The target is the small ribosomal subunit protein uS17 from Bacteria, possibly a single domain of it.

Target sequence: MAEPNPPHSQIPPPVPAAYTRGSRKTRTGEVISSSMNKTIVVRTVTRVPHPKFGKIVSQMKKFYVHDEANKAKTGDTVRIMETRPLSKLKRWRLVEIIQK

Starting design, an antibody Fv whose heavy (H:) and light (L:) chains are each numbered sequentially from their first residue: VH: DVQLQESGPSLVKPSQTLSLTCSVTGDSIFSGFWSWIRKFPGNRLEYMGYVLSEDFIFYNPSLKSRISITRDTSKNQYYLDLNSVTTEDTATYYCANFNLYYWGQGTLVTVSA VL: DIVLTQSPATLSVTPGNSVSLSCRASQSVENSLHWYQQKSHESPRLLIKYAKIRESGIPSRFRGRGRGTRFRLSINSVETEDFGMYFCQQSEDDRKTFGGGTKLEIK

In silico complex, binder last:
């Protein structure tokens, strides 16, 4: 029977929950450019009611996404997660390649 | 090719801190998200949280006042600290990658006086 | 909070027969619903990701379907190696909630 290991963290009592909450937004989309170093461009398509007519239309958005390992290629379906700004345009991070 | 291995004590007394290490081989932990999960007696699984960096973490709200997940990239290891344990924290603890594709073998930790 | 309810809790089957396992989410998880198998003394193994996508190396007798709040895992012609626990898990939010599991056992 071994004694428990000492704690690895030297951080005192828990930080406020707002910083550690799992409320970061995620999106699924298609990689439309992978030519930049550690950056991909992802296009998402959502279906939303038209603000005046109520008819469902497609809305497209582009995101600049951090890909630390340069894993994603144009044409991949990916999941991305909102993060603190990494640059002026880059506020998302690649978390998964769903389909290639 | 990625392998994860949990290590730490198998018995912890109530009110102590449960501390576990996950050693990762076959990939660097620097650029990825890394998870802890536990399975209670009776086959209930609970996702505990993940770490990417000091500024990018998630802790399950049920554990937020007691849990800390940290990492040491020079050792390619990441860690679980769970404070103030009770017998209800008895479980098998697993480390895994973010998407839960790769799991360690699990280590049973019993909390008992 | 997203709650995943699996049914039945236990499913007894003779090898060669087919089964279907249910997972219901208390609110929509879109297609972010995944299925795991866990045999005795083993770690969980990913079978199906994003409701329908079979993980590499998983036999074709495993099929997933569903979207939103209702999901099913089908196993056609159950083999003796298939007995064990089956869990659904959502990744729509960071809580990554698991269902309570279905035990698949020999009849």
């Amino acid at each position: 029977m071994a004694e428990p290991n000492p704690p690895h963290s030297q951080i005192p009592p828990p930080v406020p929950a707002a910083y550690t909450r799992g409320s970061r937004k995620t999106r699924t989309g298609e990689v439309i450019s992978s030519s930049m170093n550690k950056t991909i461009v992802v296009r998402t398509v959502t279906r939303v009611p038209h603000p005046k007519f109520g008819k469902i239309v497609s809305q497209m958005k582009k995101f600049y996404v951090h890909d630390e390992a340069n894993k994603a290629k144009t044409g991949d379906t990916v999941r991305i997660m909102e993060t603190r700004p990494l640059s002026k345009l880059k506020r998302w991070r690649l978390v998964e390649i769903i389909q290639k | 090719d990625v392998q994860l291995q949990e290590s730490g004590p198998s018995l912890v007394k109530p009110s102590q801190t449960l501390s576990l290490t996950c050693s990762v081989t076959g990939d660097s932990i620097f650029s990825g998200f890394w998870s802890w999960i536990r399975k209670f007696p009776g086959n209930r699984l609970e996702y505990m949280g993940y770490v990417l960096s000091e500024d990018f973490i998630f802790y399950n709200p049920s554990l937020k006042s007691r849990i800390s997940i940290t990492r040491d990239t020079s050792k390619n290891q990441y860690y679980l600290d769970l404070n103030s344990v009770t017998t209800e924290d008895t479980a098998t603890y697993y480390c895994a990658n973010f998407n839960l594709y790769y799991w360690g073998q699990g280590t049973l930790v019993t909390v008992s006086a | 909070d997203i709650v995943l309810t699996q049914s039945p809790a236990t499913l007894s089957v003779t090898p060669g027969n087919s089964v279907s396992l249910s997972c219901r989410a208390s609110q929509s998880v879109e297609n972010s619903l995944h299925w795991y198998q866990q045999k005795s003394h083993e770690s969980p193994r990913l079978l199906i990701k994003y409701a329908k996508i079979r993980e590499s190396g998983i036999p074709s007798r495993f099929r997933g379907r569903g979207r939103g709040t209702r999901f099913r895992l089908s196993i056609n012609s159950v083999e003796t190696e298939d007995f064990g626990m089956y869990f659904c898990q959502q990744s729509e939010d960071d809580r990554k909630t698991f269902g309570g599991g279905t035990k698949l056992e020999i009849k």

Every structure and every verdict on binding below is computed, and none has been measured in an experiment.

## H:Phe58 and L:Tyr50

What happens when tyrosine takes the place of H:Phe58, in CDR-H2, and isoleucine the place of L:Tyr50, in CDR-L2? Predicted affinity decreases sharply, so the starting design remains the running best. There, H:Phe58 has no lasting contact with the target, while L:Tyr50 hydrogen-bonds to target Glu96 and lies against Glu96 and Ile98. The mutant's placement is too uncertain to read new contacts from. Isoleucine's side chain cannot form a hydrogen bond, which may be part of the loss, but the two swaps are not separated.

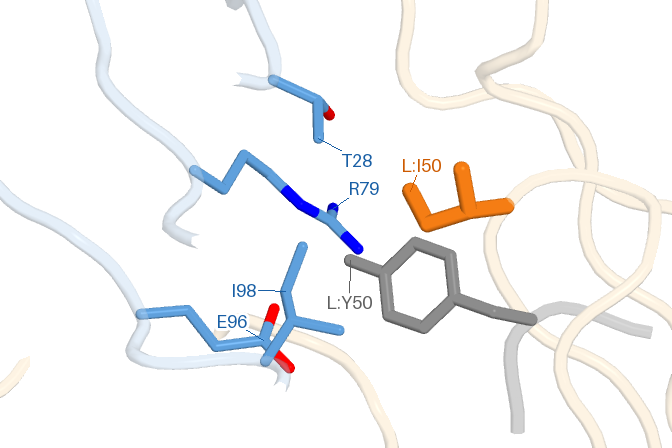
Close-up of isoleucine in place of L:Tyr50, with the old side chain gray, the new one orange and target residues Thr28, Arg79, Glu96 and Ile98 blue. Each close-up shows one of several predicted models, with close polar atoms joined by dashes; only those that persist from model to model count as bonds in the text.

## H:Phe98 and L:Tyr50

Suppose L:Tyr50 becomes methionine instead, and threonine stands in place of H:Phe98 in CDR-H3. Does the longer, flexible side chain serve? This mutant comes out far behind in the prediction, and the starting design is kept. H:Phe98 normally rests against target Met81 and Val95, and L:Tyr50 holds Glu96 and Ile98 as before. Again the model gives no reliable placement for the new residues. Methionine, like isoleucine, lacks tyrosine's hydroxyl, a plausible handicap beside Glu96. Threonine is also much smaller than phenylalanine, so the blame cannot be assigned.

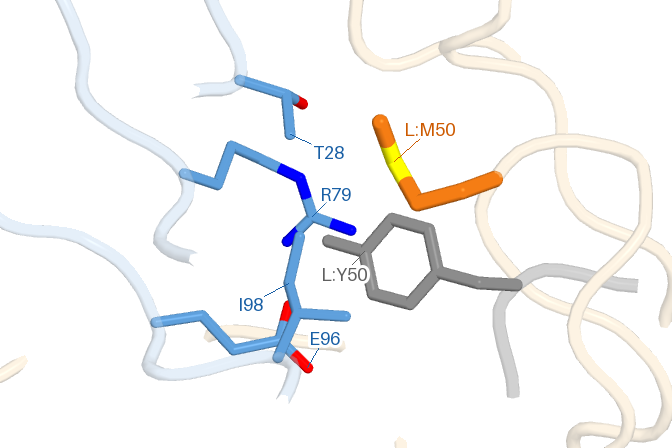
Close-up of methionine in place of L:Tyr50, with target residues Thr28, Arg79, Glu96 and Ile98.

## L:Asp93 and L:Asp94

In CDR-L3, what follows from threonine in place of L:Asp93 together with glutamate in place of L:Asp94? The mutant is expected to be a stronger binder than the starting design, and it becomes the running best. Position 93 has no lasting contact before or after. At 94, aspartate only grazes target Arg24 and Met81. Glutamate rests against both, forms a salt bridge with Arg24, and its side chain hydrogen-bonds to that residue's backbone. The same negative charge on a longer side chain probably reaches Arg24 better. Elsewhere, H:Ile57 gains contact with Val15.

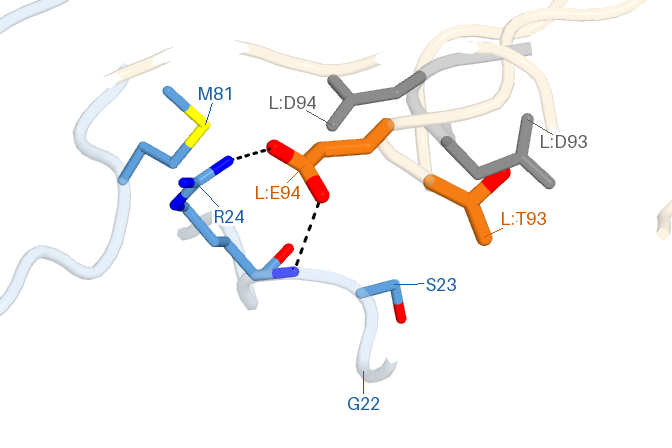
Close-up of glutamate in place of L:Asp94 and threonine in place of L:Asp93, with target residues Gly22, Ser23, Arg24 and Met81.

## H:Phe33 and H:Phe56

Two heavy-chain phenylalanines change next: tyrosine in place of H:Phe33 in CDR-H1, and aspartate in place of H:Phe56 in CDR-H2. Is a charged residue any use where an aromatic ring was? Predicted affinity increases, and both swaps carry forward in the new running best. H:Tyr33 keeps its predecessor's contacts with target Met81, Arg93 and Val95. H:Asp56 gives up packing against Arg24, Met81 and Thr83 for a salt bridge with Arg24 and a hydrogen bond to Thr83. Its negative charge likely suits Arg24. There are costs: L:Glu94 loses its own salt bridge with Arg24, and H:Ile57 loses a backbone hydrogen bond there. In return, the backbones of L:Ser91 and L:Glu92 now bond to Thr26.

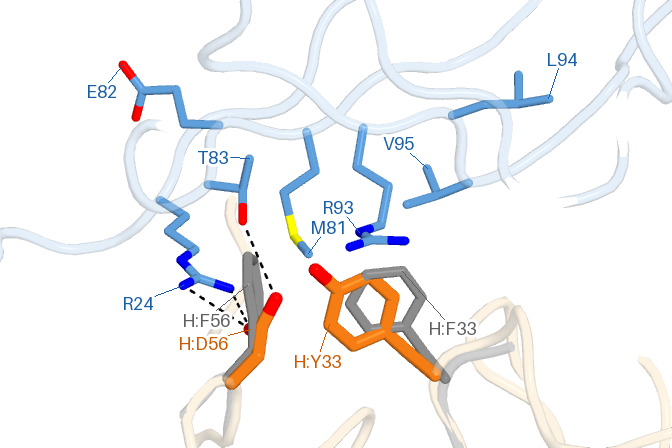
Close-up of tyrosine in place of H:Phe33 and aspartate in place of H:Phe56, with target residues Arg24, Met81, Thr83, Arg93 and Val95 among those drawn.

## H:Phe30, H:Phe58, H:Phe98 and L:Thr93

Can four swaps that add polar groups work together? Tyrosine stands in place of H:Phe30, H:Phe98 and L:Thr93, and aspartate in place of H:Phe58. The mutant is predicted to be a weaker binder, and the running best stays as it was. Yet the local contacts look respectable. H:Tyr30 adds a hydrogen bond to target Glu68, H:Asp58 forms a salt bridge with Arg21, and L:Tyr93 rests against Ser23 and Lys25. H:Tyr98 still lies against Met81 and Val95, though H:Tyr50 loses Met81. These contacts do not explain the decline, and nothing isolates a culprit.

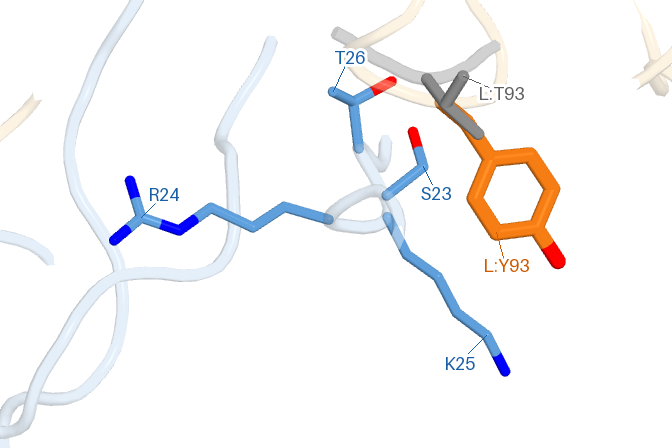
Close-up of tyrosine in place of L:Thr93, with target residues Ser23, Arg24, Lys25 and Thr26.

## H:Asp56 and H:Phe98

What if glycine replaces H:Asp56 while tyrosine replaces H:Phe98? The mutant falls far behind in the prediction, and the running best is retained. H:Asp56 had bridged target Arg24 and hydrogen-bonded to Thr83; glycine merely brushes Arg24. Having no side chain, it can supply neither interaction, which probably hurts. H:Tyr98 keeps contact with Met81 and Val95. The light-chain backbone bonds to Thr26 also disappear, so the damage is not confined to the changed sites, and the swap at 98 may share in it.

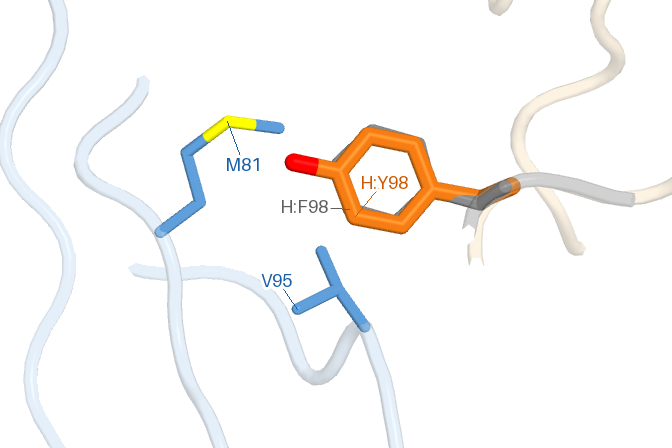
Close-up of tyrosine in place of H:Phe98, with target residues Met81 and Val95.

## L:Glu92 and L:Lys96

How much depends on a charge in CDR-L3? Here leucine stands in place of L:Glu92 and alanine in place of L:Lys96. Predicted affinity is essentially unchanged, and the running best is not replaced. The leucine forfeits salt bridges with target Arg27 and Arg79, but its backbone keeps the hydrogen bonds to Thr26. Position 96 has no lasting contact either way. H:Asn99 gains a hydrogen bond to Arg79 as L:Ser32 loses one. The contacts do not settle why losing two salt bridges costs so little.

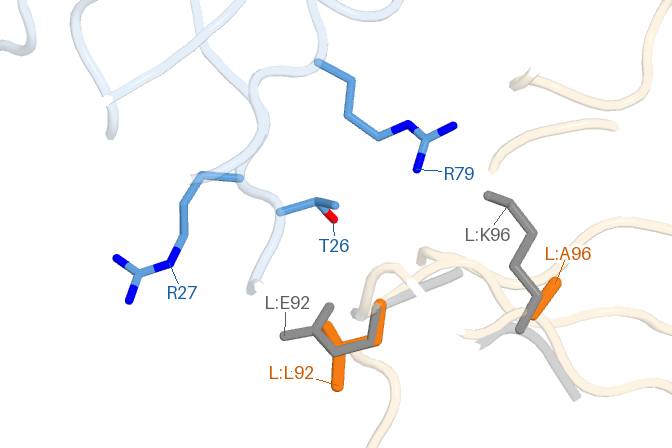
Close-up of leucine in place of L:Glu92 and alanine in place of L:Lys96, with target residues Thr26, Arg27 and Arg79.

## H:Phe98 and H:Asn99

Would neighboring swaps in CDR-H3, tyrosine in place of H:Phe98 and methionine in place of H:Asn99, improve the fit? A much weaker binder is expected, so neither is carried forward. H:Phe98 touches target Met81 and Val95; tyrosine keeps only Val95. H:Met99 leans on Glu96, which asparagine hardly meets. Tyrosine's added polar hydroxyl may suit this largely nonpolar spot less well. Backbone bonds from L:Ser91 and L:Glu92 to Thr26 are lost as well, and the effects of the two swaps remain tangled.

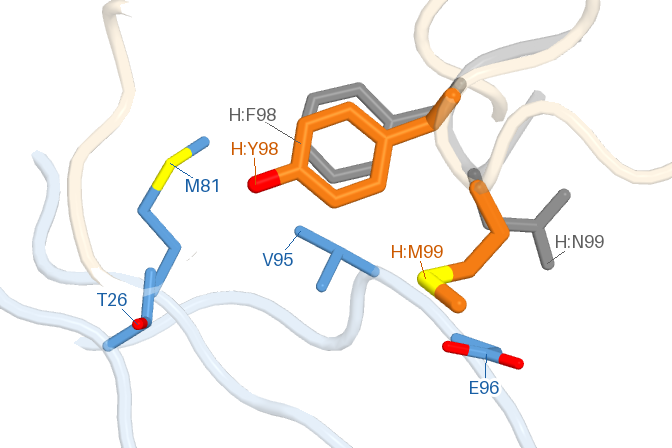
Close-up of tyrosine in place of H:Phe98 and methionine in place of H:Asn99, with target residues Thr26, Met81, Val95 and Glu96.

## H:Leu52, H:Asp55, H:Asp56 and H:Ile57

Four positions in CDR-H2 change at once: lysine in place of H:Leu52, tryptophan in place of H:Asp55, glutamate in place of H:Asp56 and threonine in place of H:Ile57. Does the loop still do its job? Predicted affinity drops heavily, and the running best stands. H:Leu52 had rested against target Arg93; lysine puts a second positive charge nearby, and the two probably repel. H:Glu56 keeps the salt bridge with Arg24 but not the hydrogen bond to Thr83. H:Trp55 finds no lasting contact, and H:Thr57 only skims Arg21, as isoleucine did. H:Tyr50 also loses Arg24 and Met81. No single swap can be held responsible.

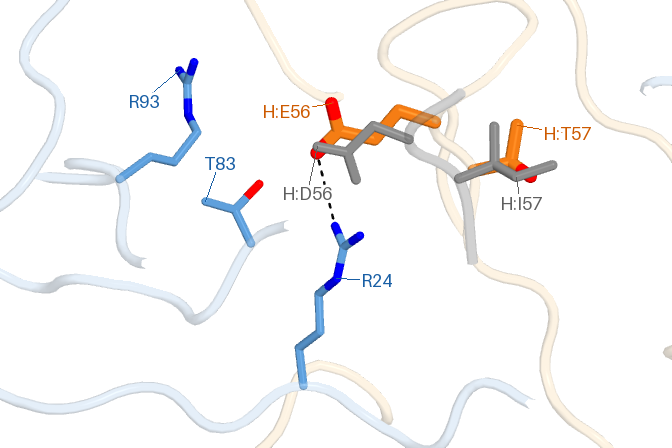
Close-up of glutamate in place of H:Asp56 and threonine in place of H:Ile57, with target residues Arg24, Thr83 and Arg93.

## H:Tyr50 and H:Asn99

Is glutamine an adequate stand-in for H:Tyr50 in CDR-H2, when arginine also replaces H:Asn99 in CDR-H3? The mutant comes out behind in the prediction, and the running best holds. H:Tyr50 had hydrogen-bonded to target Arg24 and lain against Met81; glutamine loses the bond and only glances Met81. H:Arg99 does settle against Glu96, while H:Tyr101 loses its packing there. Glutamine is smaller than tyrosine and not aromatic, so it probably covers less of the surface, though the swap at 99 cannot be excluded as a cause.

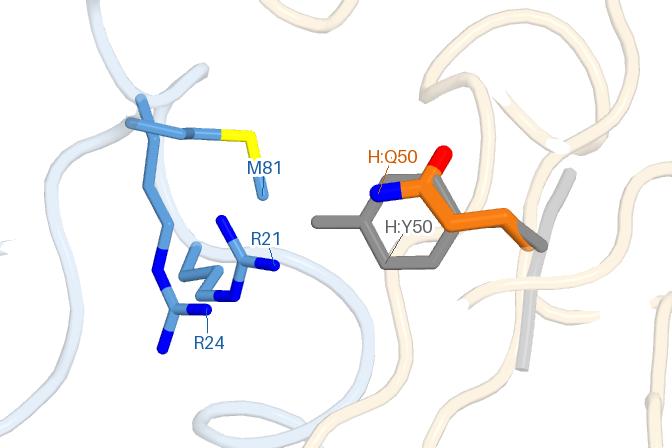
Close-up of glutamine in place of H:Tyr50, with target residues Arg21, Arg24 and Met81.

## H:Asp56 and L:Thr93

What if two positions return to their starting residues, with phenylalanine in place of H:Asp56 and aspartate in place of L:Thr93? The prediction puts this mutant far behind, and the running best is unchanged. H:Phe56 rests against target Arg24, Met81, Thr83 and Arg93, but H:Asp56's salt bridge with Arg24 and hydrogen bond to Thr83 are gone. Extra packing probably does not make up for the missing charge. L:Asp93 touches the target as lightly as threonine did. The binder also shifts on the target, and L:Glu94 loses a salt bridge with Arg21, so the cause is not isolated.

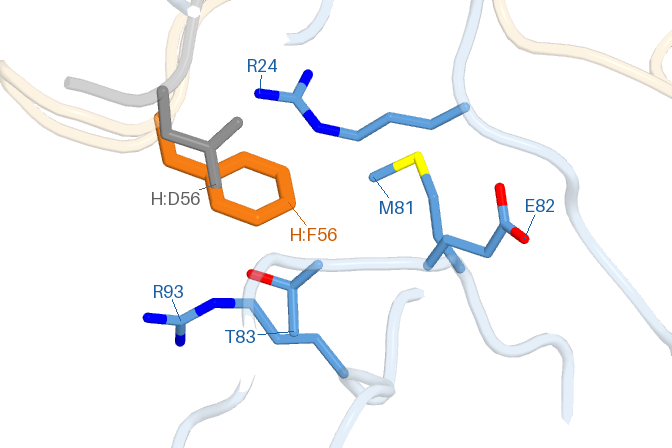
Close-up of phenylalanine in place of H:Asp56, with target residues Arg24, Met81, Thr83 and Arg93 among those drawn.

## H:Phe98 and L:Arg95

How does the interface respond to glycine in place of H:Phe98 and leucine in place of L:Arg95, in the two CDR3 loops? Predicted affinity falls by a large margin, and the running best survives. H:Phe98's contacts with target Met81 and Val95 vanish, probably because glycine has no side chain to fill the space. L:Arg95 had only grazed Ser23, and leucine has no lasting contact. H:Tyr33 and H:Tyr50 both lose Met81, and H:Tyr50 loses Arg24 too. The loss at 98 looks larger on contacts, but the swaps were not tested apart.

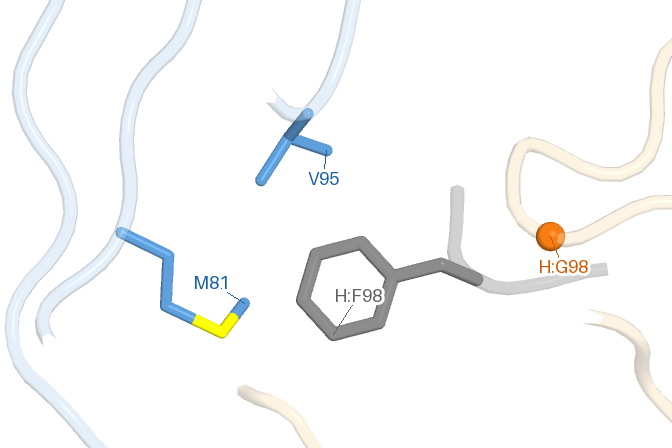
Close-up of glycine in place of H:Phe98, with target residues Met81 and Val95.

## H:Phe30 and L:Ser91

Now valine stands in place of H:Phe30 in CDR-H1 and aspartate in place of L:Ser91 in CDR-L3. Does one offset the other? The prediction shows no real change, and the running best is kept. H:Phe30 had rested against target Glu68, which valine does not reach. L:Asp91 keeps the backbone bond to Thr26, adds one to Arg79, and forms a salt bridge with Arg79 through its opposite charge. That gain may balance losses in the heavy chain, where H:Ser31 leaves Glu68 and H:Leu52 leaves Arg93.

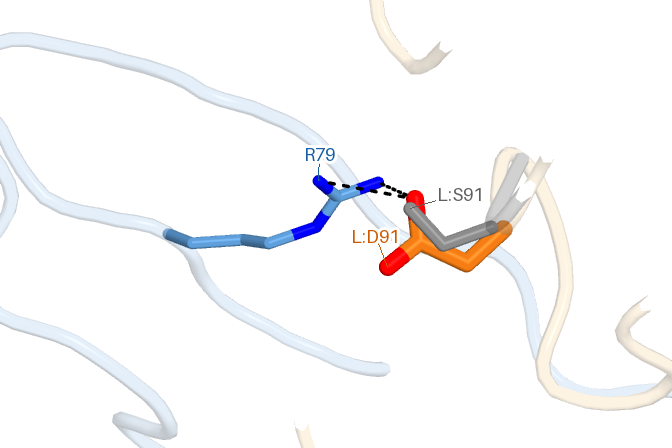
Close-up of aspartate in place of L:Ser91, with target residue Arg79.

## H:Ile57, L:Ser91, L:Thr93 and L:Lys96

What do larger side chains do at these loops? Tyrosine replaces H:Ile57, arginine L:Ser91, tryptophan L:Thr93 and alanine L:Lys96. The mutant comes out ahead in the prediction, and all four swaps enter the new running best. L:Trp93 lies against target Ser23, Arg24 and Lys25, which threonine barely met; its broad aromatic surface probably helps. H:Tyr57 gains a backbone hydrogen bond to Arg21. L:Arg91 bonds through its backbone to Thr26 and Arg79, and L:Ala96 has no lasting contact. Two framework hydrogen bonds, from H:Thr21 and H:Asp81, are lost. The credit belongs to the group.

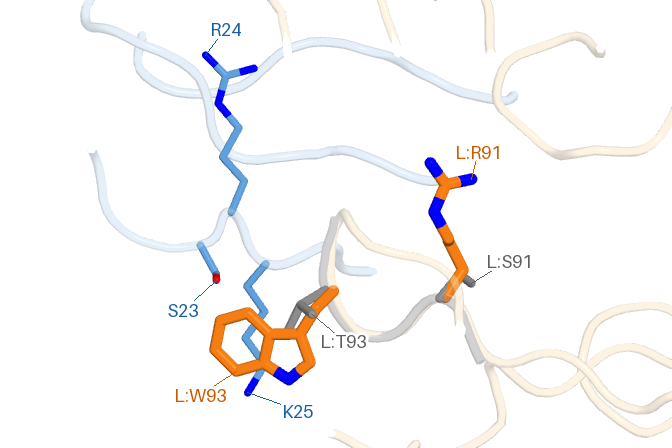
Close-up of tryptophan in place of L:Thr93 and arginine in place of L:Ser91, with target residues Ser23, Arg24 and Lys25.

## H:Tyr33, H:Leu52, H:Asp56 and H:Phe58

Are close relatives good enough in the heavy chain? Histidine replaces H:Tyr33, isoleucine H:Leu52, glutamate H:Asp56 and tyrosine H:Phe58. The mutant is expected to be a weaker binder, so the running best remains. H:His33 keeps target Arg93 and Val95 but loses Met81. H:Ile52 still rests against Arg93. H:Glu56 keeps its bond to Thr83 but bridges Arg93 instead of Arg24, perhaps because its side chain is longer. H:Tyr58 merely grazes Arg21, as phenylalanine did, and H:Tyr50 loses Arg24. Which swap matters most is unresolved.

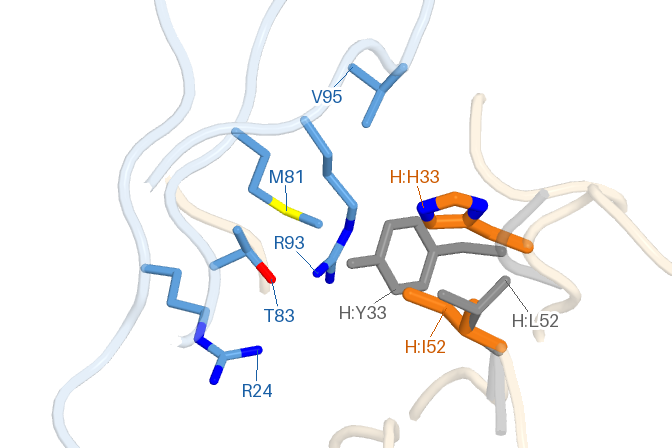
Close-up of histidine in place of H:Tyr33 and isoleucine in place of H:Leu52, with target residues Arg24, Met81, Thr83, Arg93 and Val95.

## H:Tyr50, H:Phe98, H:Tyr101 and L:Arg91

How much do tyrosine hydroxyls matter? Phenylalanine replaces H:Tyr50, tyrosine H:Phe98, leucine H:Tyr101 and lysine L:Arg91. Predicted affinity decreases greatly, and none of the four is adopted. H:Phe50 still lies against target Arg24 and Met81 but loses the hydrogen bond to Arg24. H:Leu101 loses all lasting contact with Glu96. Neither replacement has a hydroxyl, which plausibly contributes. H:Tyr98 keeps Met81 and Val95, while L:Lys91 loses the backbone bonds to Thr26 and Arg79. The shares cannot be divided.

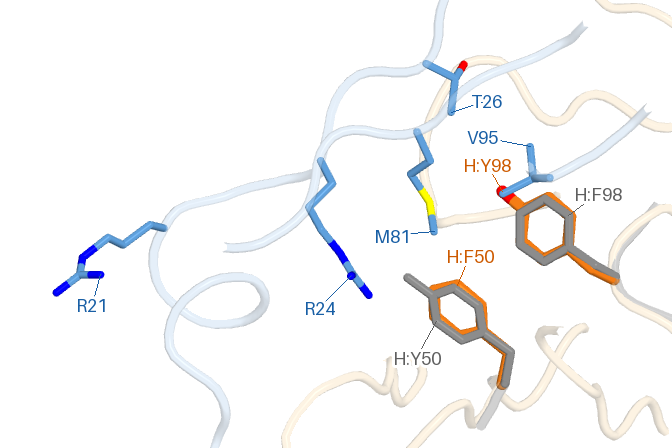
Close-up of phenylalanine in place of H:Tyr50 and tyrosine in place of H:Phe98, with target residues Arg21, Arg24, Thr26, Met81 and Val95.

## The overall best

The best design is the mutant that brought in L:Trp93, built on the two earlier improvements. It is predicted to bind far more strongly than the starting design, with a confidently modelled interface.

Final design: VH: DVQLQESGPSLVKPSQTLSLTCSVTGDSIFSGYWSWIRKFPGNRLEYMGYVLSEDDYFYNPSLKSRISITRDTSKNQYYLDLNSVTTEDTATYYCANFNLYYWGQGTLVTVSA VL: DIVLTQSPATLSVTPGNSVSLSCRASQSVENSLHWYQQKSHESPRLLIKYAKIRESGIPSRFRGRGRGTRFRLSINSVETEDFGMYFCQQREWERATFGGGTKLEIK

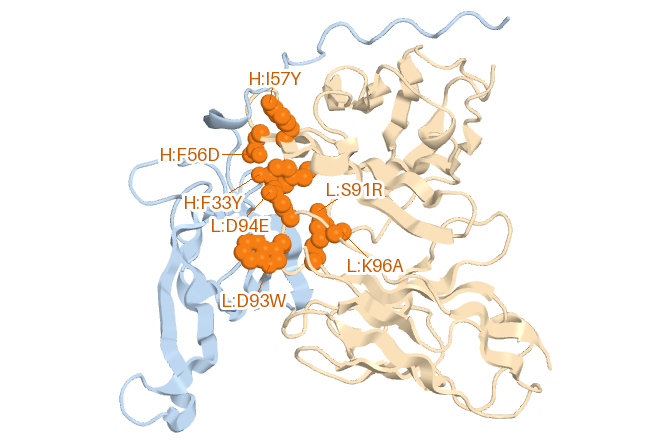
The whole final complex, with the target pale blue, the binder pale orange and the side chains that differ from the start shown as orange spheres.

## What this target wants from a binder

The predictions favor negative charge near target Arg24. Aspartate at H:56 and glutamate at L:94 both arrive in improved mutants, and every departure from H:Asp56 sits in a losing one. Even glutamate at H:56 fares poorly, though always in company.

They also favor phenylalanine at H:98, against Met81 and Val95. Threonine, glycine and tyrosine there all belong to losing mutants, never tested alone. Tyrosines at H:50, H:101 and L:50 combine surface contact with hydrogen bonds to Arg24 or Glu96, and no replacement tried at these positions accompanies a gain. H:Tyr33 and L:Trp93 appear in improvements, but their separate worth is unknown.

Some sites look more forgiving: leucine at L:92 and valine at H:30 each appear in mutants predicted to be about equal. At L:91 the backbone makes the lasting contacts in the best design, so arginine's success there is no general case for positive charge.

What to avoid, on this evidence, is lysine at H:52 beside Arg93, side chains too small to fill H:98, and trading the acid at H:56 for packing alone. Most of these swaps came in groups, so they are leanings to test one at a time.